Nanobody swaps against a VOC domain-containing protein

A tyrosine projects from a loop of the target, a VOC domain-containing protein, and meets both CDR1 and CDR3 of the starting nanobody. Charged and hydrophobic side chains lie nearby. All structures and binding effects described here are inferred by computation, not observed.

Target: MREVPVGSIHHLEIWVPFLERAREEWGWLLGELGYEPFQEWPTGCSWKLNGTYVVVEQTDAITGTSHRRTDPGVNHVAFHAGTRENVDRIRALGADAGWYEMFESKYPHAGGPDHYAAYLLNTDSYEVELVAE

Starting nanobody: QVQLQESGGGLVQPGGSLRLSCTASESIELLFIIGWYRQISGKERELVARILREDGLKDYSDSVKGRFTITRDNTKNTVYLQMNSLKRGDTAVYYCNAYYATETTRSEIWGQGTQVTVSS

Predicted structure:
Amino acid sequence: MREVPVGSIHHLEIWVPFLERAREEWGWLLGELGYEPFQEWPTGCSWKLNGTYVVVEQTDAITGTSHRRTDPGVNHVAFHAGTRENVDRIRALGADAGWYEMFESKYPHAGGPDHYAAYLLNTDSYEVELVAE
Amino acid sequence: QVQLQESGGGLVQPGGSLRLSCTASESIELLFIIGWYRQISGKERELVARILREDGLKDYSDSVKGRFTITRDNTKNTVYLQMNSLKRGDTAVYYCNAYYATETTRSEIWGQGTQVTVSS
């Protein structure tokens, strides 16, 4: 097993209102980023890359029907997406998989002139940022 | 199936103003991204402006920024495009576009288009 740095993110858990839709959307995105299927159970599933995994789950405790990016809490999650070409590719395919570009008019420098990234929103209003090297 | 109906197009002089309306056949709160694209004759459709359901985030093309304003009225199931300081280059067919989702489906929806002509 590969040793991971102390303080690295062990896992991220995302609660969703509709599991099968979220499984399709997150599964596609994480697969494009090199994650592999990891765990599956009746109310959730996960994907793993090296020492980090991402969980999507529809729990009985959920109280909302959509994520609210502008409430106190998580605004977005950013992933290392590899090359500029890989960011371009995932961005172009995203809408067919439920990942819609937020700042189409400013791509690829919506985060500034020295930052190459795509900002995508899924049907539950989760935002991800795909950052090039 | 959600339908979108545009209105408000027409003929206007350079420097004039128009307001386009896009009314949805169901609650606009089911449309998580809604906005406007345009097709200038001989060119591909291009983004004009759009707005996200949850936080009202707005995205404008550089060619219209500062001149056009997108707003929404959930009580009327309507999104508006206020177009000020119109230029001849704004002449196009303007299309309302939205993304609709249920727990099991996703759909992209287009209106039929409305013509805006800027001419003196």

Numbering is sequential along each chain and follows no antibody scheme. Swapped residues always belong to the binder, and the residues they touch belong to the target. Each mutant is built from and compared with the running best, initially the starting nanobody.

Mutant 1. Problem: Glu54 in CDR2 touches Ser66 and pairs with Arg68, while Arg106 in CDR3 forms salt bridges with Glu24 and Glu25 and rests against Gly98 and Thr123. What does Glu54Tyr/Arg106Val do? Solution: It is a far poorer predicted binder, with no reliable placement on the target. Neither new side chain is charged, so the lost salt bridges are a plausible cause.

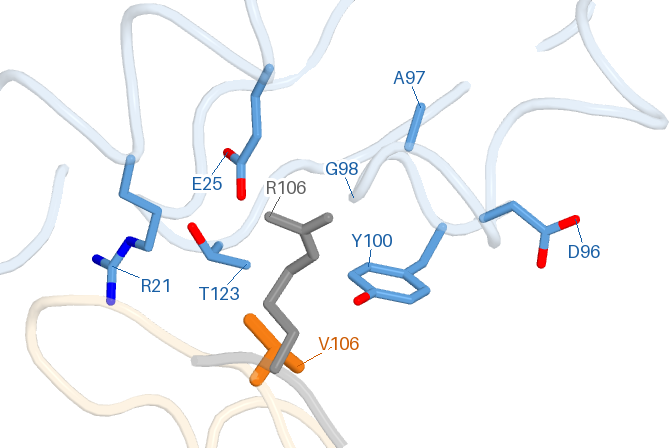
Arg106Val near target Arg21, Glu25 and Thr123, with the old side chain gray, the new one orange and target residues blue. Here and below, any dashes link polar atoms that lie close in one sampled model; some don't hold up in repeat predictions, and the text doesn't count them.

Mutant 2. Problem: In CDR2, Asp55 pairs with Arg69 and touches Thr70. Asp59 lies against Phe103 and hydrogen-bonds to Ser105 and the Glu104 backbone. How does Asp55Thr/Asp59Ala fare? Solution: It is strongly disfavored by the calculation, and its position is uncertain. Threonine lacks the charge and alanine the hydrogen-bonding oxygens, so either could be responsible.

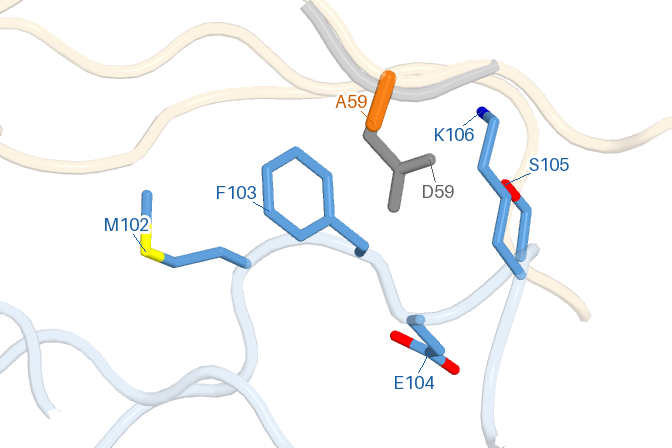
Asp59Ala, laid onto the earlier design's pose, beside target Phe103, Glu104 and Ser105.

Mutant 3. Problem: Asp59 holds the Phe103–Ser105 stretch, and Glu103 in CDR3 leans on Phe18. What follows from Asp59Arg/Glu103Arg? Solution: It underperforms badly in silico and finds no dependable fit. Arginine donates hydrogen bonds where aspartate accepts them, and these charge reversals may also repel target Lys106 and Arg21.

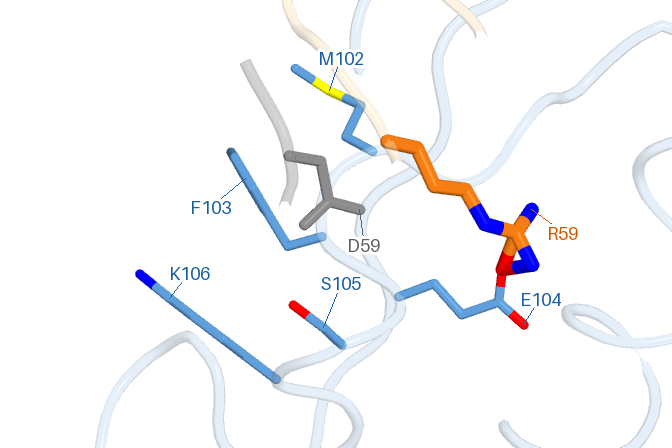
Asp59Arg beside target residues Met102 to Lys106.

Mutant 4. Problem: Phe32 in CDR1 contacts Tyr100 and Thr123, and Leu57 in CDR2 contacts Phe103. What about Phe32Ile/Leu57Glu? Solution: This is a better predicted binder and becomes the running best. Ile32 keeps both partners and adds Leu121, while Glu57 stays against Phe103 and gains a salt bridge with Arg69. Glutamate probably suits this spot because it offers both a carbon stem and a charged tip, though the swaps share the credit.

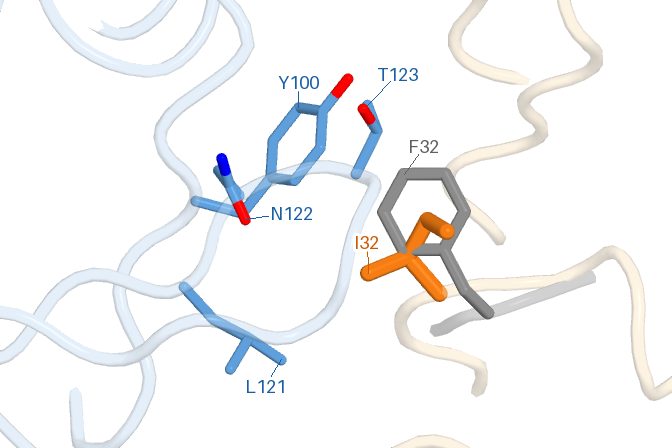
Phe32Ile with target Tyr100, Leu121 and Thr123.

Mutant 5. Problem: Ile33 in CDR1 sits against Tyr100, and Arg106 pairs with Glu24 and Glu25. How does Ile33Lys/Arg106Tyr compare? Solution: It is computed to be highly unfavorable, without a trustworthy binding mode. Putting a charge into a hydrophobic contact may hurt, as may removing the acids' positive partner.

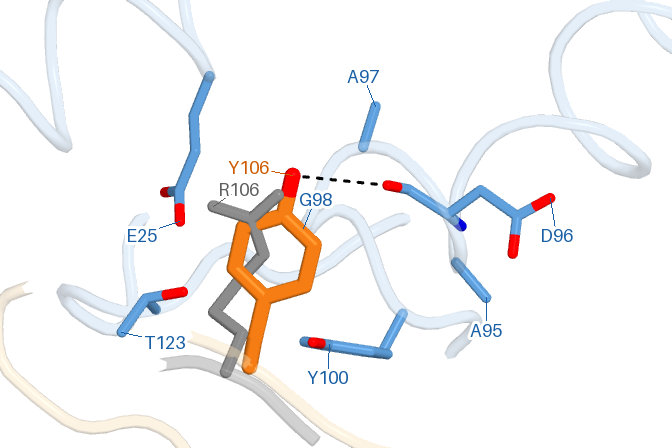
Arg106Tyr near target Glu25, Gly98 and Thr123.

Mutant 6. Problem: Ile33 touches Tyr100, and Arg53 in CDR2 now hydrogen-bonds to the Thr123 backbone. What is the effect of Ile33Val/Arg53Tyr? Solution: It is expected to reduce affinity sharply, and no clear arrangement emerges. Valine may fall short of Tyr100, or the new ring may fit poorly, but there are no contacts to decide between them.

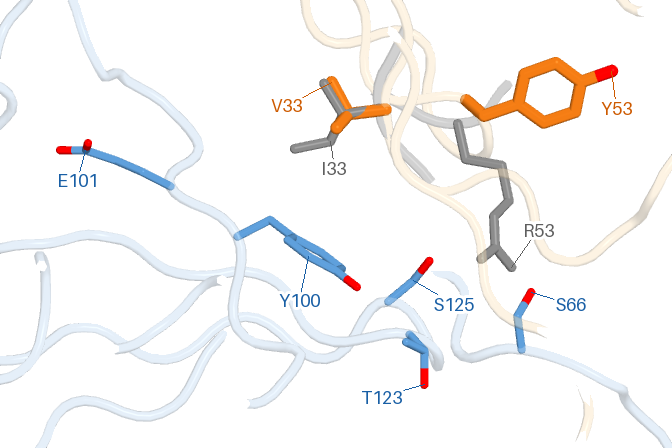
Ile33Val/Arg53Tyr, laid onto the earlier design's pose, near target Ser66, Tyr100 and Thr123.

Mutant 7. Problem: Arg53 bonds to the Thr123 backbone, and Tyr99 in CDR3 rests on Tyr100. Where does Arg53His/Tyr99Trp land? Solution: It is a poorer predicted binder. Trp99 keeps Tyr100 and reaches Ala95, but His53 has no lasting partner, and binder Glu57 loses its salt bridge with Arg69. The polar losses seem to outweigh the extra packing.

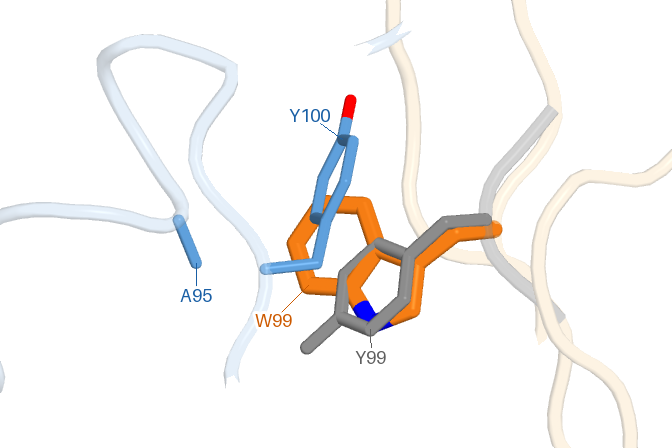
Tyr99Trp with target Ala95 and Tyr100.

Mutant 8. Problem: Ile32 nestles among Tyr100, Leu121 and Thr123, and Glu103 touches Phe18. What happens with Ile32Pro/Glu103Ile? Solution: The calculation disfavors it heavily and cannot place it with confidence. Proline restricts the backbone and may distort CDR1, although the swap at 103 could also contribute.

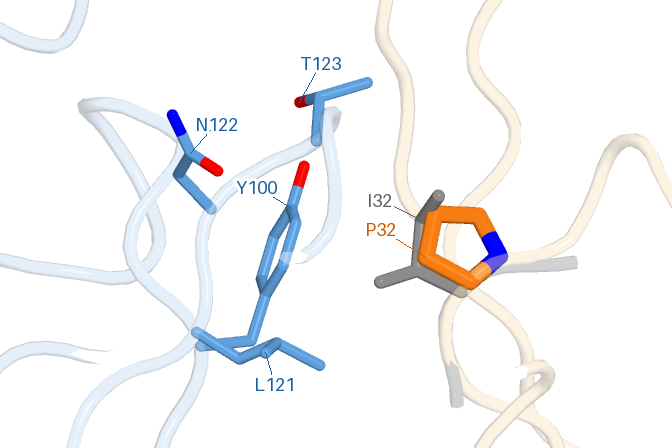
Ile32Pro near target Tyr100, Leu121 and Thr123.

Mutant 9. Problem: Arg53 bonds to the Thr123 backbone, and Asp59 now adds a salt bridge with Lys106 to its hold on Phe103–Ser105. How does Arg53Lys/Asp59Ser perform? Solution: It underperforms by a wide margin in silico, with its placement unresolved. Lysine preserves the charge at 53, so suspicion falls more on serine, which is short and neutral.

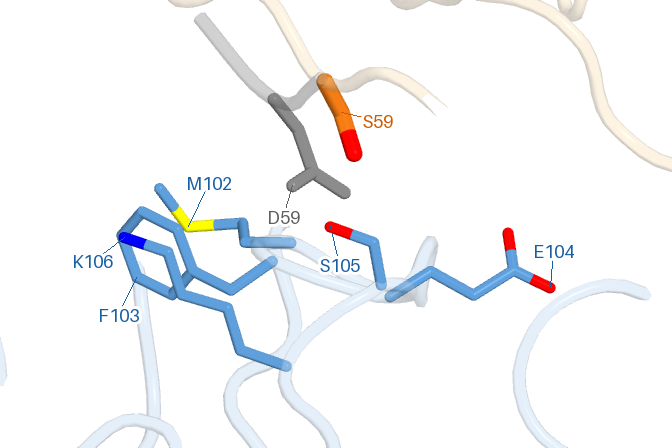
Asp59Ser beside target residues Met102 to Lys106.

Mutant 10. Problem: In CDR2, Leu52 touches Leu121 and Glu54 pairs with Arg68. What comes of Leu52Ile/Glu54Val? Solution: It is favored by the calculation and becomes the running best. Ile52 contacts Met102 as well as Leu121, Val54 lies against Arg68 and Ser125, and binder Asp55 gains packing against Arg69. A snugger fit apparently offsets the lost salt bridge, which points to the Arg106 swap as the likelier problem in mutant 1.

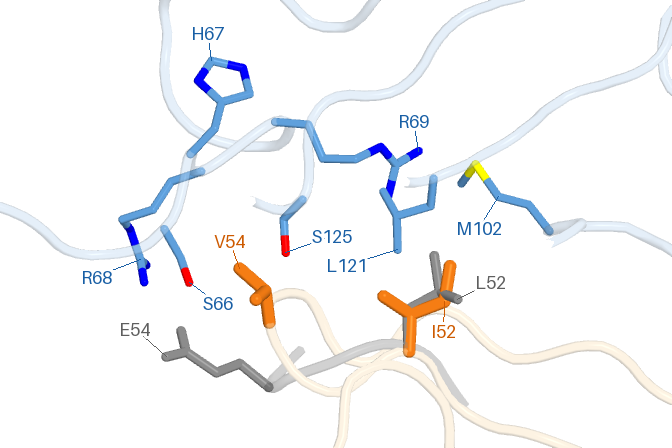
Leu52Ile/Glu54Val with target Arg68, Met102, Leu121 and Ser125.

Mutant 11. Problem: Val54 contacts Arg68 and Ser125, and Glu57 spans Arg69 and Phe103. What does Val54Ser/Glu57Asp change? Solution: It is computed to be unfavorable. Ser54 only grazes Arg68, and Asp57 keeps the salt bridge but leaves Phe103. Binder Arg53 gains hydrogen bonds to Thr123 and Ser125, yet packing against Leu121 and Glu104 is lost. The smaller side chains probably fill the interface less well.

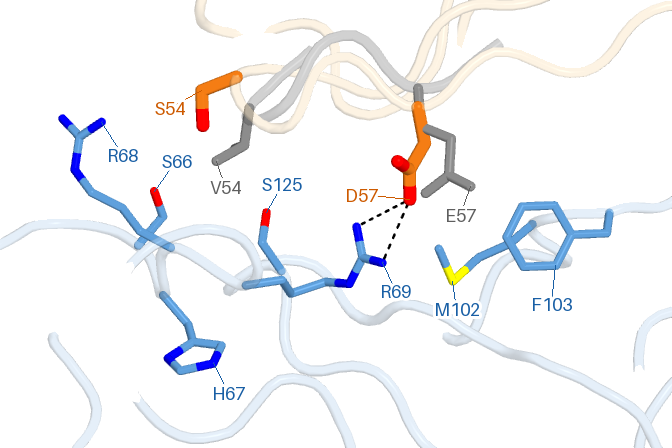
Val54Ser/Glu57Asp near target Arg68, Arg69, Phe103 and Ser125.

Mutant 12. Problem: Asp59 engages Phe103 through Lys106, and Tyr99 touches Ala95 and Tyr100. How does Asp59Glu/Tyr99Phe turn out? Solution: It is a much poorer predicted binder. Glu59 still hydrogen-bonds to the loop but loses Lys106, and Phe99 retains only Tyr100. Binder Leu47 parts from Glu104 and Ser105, and binder Asp55 no longer packs against Arg69. The longer acid may push the surfaces out of register, though its effect is not isolated.

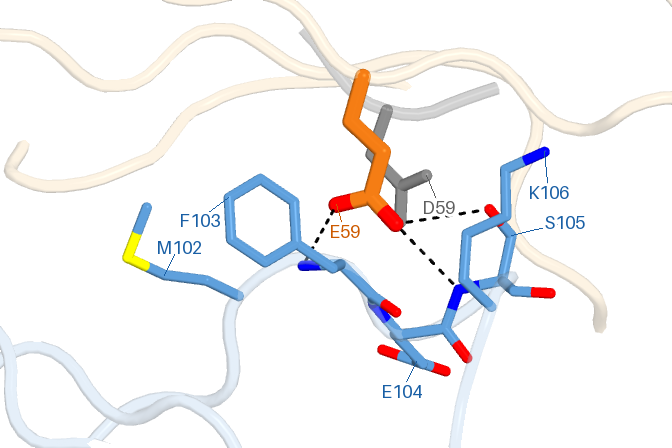
Asp59Glu beside target residues Met102 to Lys106.

Mutant 13. Problem: Glu103 touches Phe18, and Arg106 engages Glu24, Glu25, Gly98 and Thr123. What results from Glu103Arg/Arg106Pro? Solution: A large drop in affinity is expected, and the binder has no well-defined position. Proline cannot form the salt bridges and may bend CDR3, while the charge reversal at 103 may add to the cost.

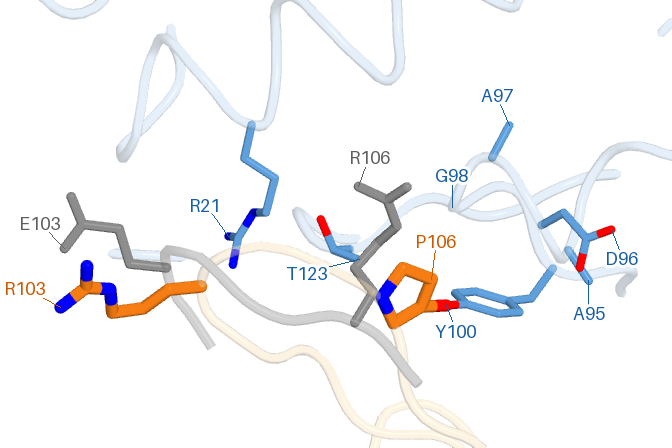
Glu103Arg/Arg106Pro near target Arg21, Gly98 and Thr123.

Mutant 14. Problem: In CDR2, Arg53 now just brushes Ser66, and Lys58 has no consistent partner. How does Arg53Met/Lys58Thr do? Solution: It outperforms in silico and becomes the running best. Neither new residue holds a steady contact, so direct interactions do not explain the gain. Binder Lys65 no longer sits near target Lys106, and shedding positive charge may help beside this basic part of the target.

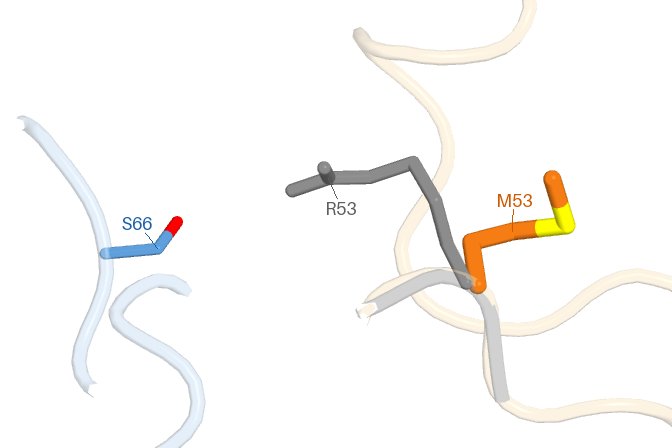
Arg53Met with target Ser66.

Mutant 15. Problem: In CDR3, Tyr99 rests on Tyr100, and Ser107 makes no regular contact. What is the verdict on Tyr99Lys/Ser107Gly? Solution: It is computed to be about neutral, so the running best stays. Lys99 still lies against Tyr100, presumably through its carbon chain, and Gly107 skims that ring. Binder Ile32 loses Tyr100 and binder Arg50 loses its salt bridge with Glu104, but new backbone hydrogen bonds to target Met102 and Lys106 may compensate.

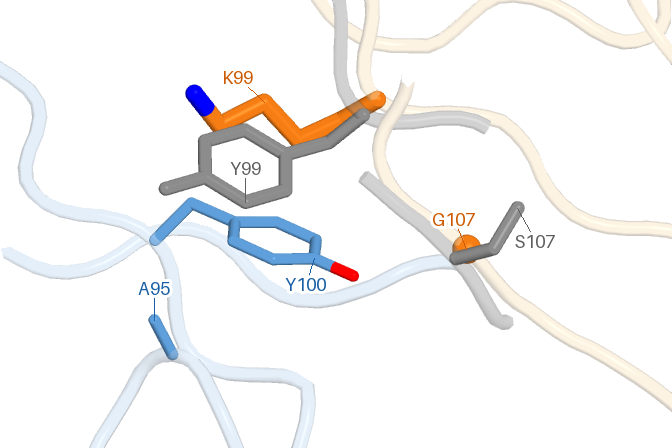
Tyr99Lys/Ser107Gly near target Ala95 and Tyr100.

Mutant 16. Problem: Tyr99 touches Tyr100, and Arg106 pairs with Glu24 and Glu25, bonds to the Asp96 backbone and contacts Gly98 and Thr123. What does Tyr99His/Arg106Leu bring? Solution: It is strongly disfavored by the calculation. His99 keeps Tyr100 and binder Ile33 regains it, but Leu106 retains only Thr123. Since lysine is tolerated at 99, losing the arginine's polar network is the likelier cause.

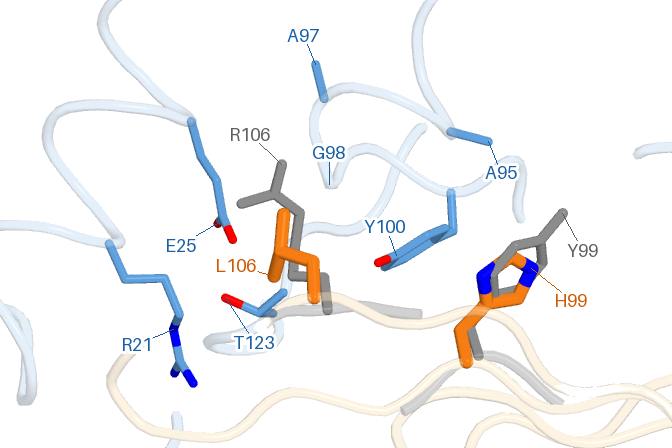
Tyr99His/Arg106Leu near target Glu25, Tyr100 and Thr123.

The best design overall is mutant 14, which carries Phe32Ile/Leu52Ile/Arg53Met/Glu54Val/Leu57Glu/Lys58Thr. It is a far better predicted binder than the start, and its interface is modelled with confidence.

Final nanobody: QVQLQESGGGLVQPGGSLRLSCTASESIELLIIIGWYRQISGKERELVARIIMVDGETDYSDSVKGRFTITRDNTKNTVYLQMNSLKRGDTAVYYCNAYYATETTRSEIWGQGTQVTVSS

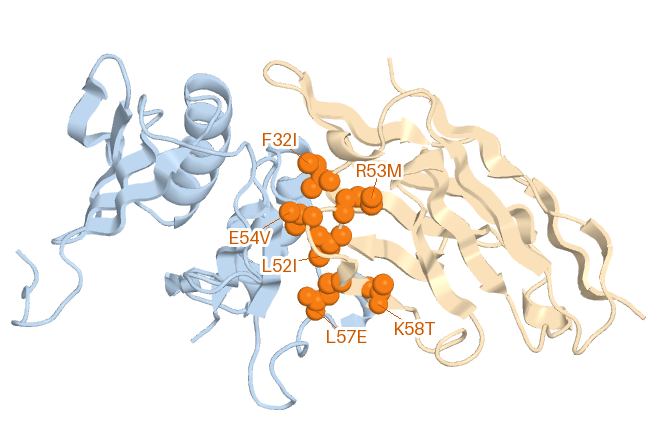
The final complex, with the target pale blue, the binder pale orange and side chains that differ from the start as orange spheres.

For this target, the predictions favor arginine at binder position 106, facing Glu24 and Glu25, and aspartate at 59, gripping the Phe103–Lys106 stretch. Every mutant that replaces either is computed to be far worse, although each also carries another swap. Binder Tyr37 and Arg50 supply polar partners for target Glu104, but neither is varied.

The favored design also sets acids at 55 and 57 against target Arg69, with the one at 57 long enough to touch Phe103. Branched hydrophobic side chains at 32, 52 and 54 meet target Tyr100 and Thr123, Met102, and Ser125, respectively. Position 99 appears able to do without a ring, and 53 and 58 without a positive charge. The predictions argue against proline at 32 or 106 and against shrinking 54 and 57 together, and they give no support to replacing binder Ile33 or Glu103.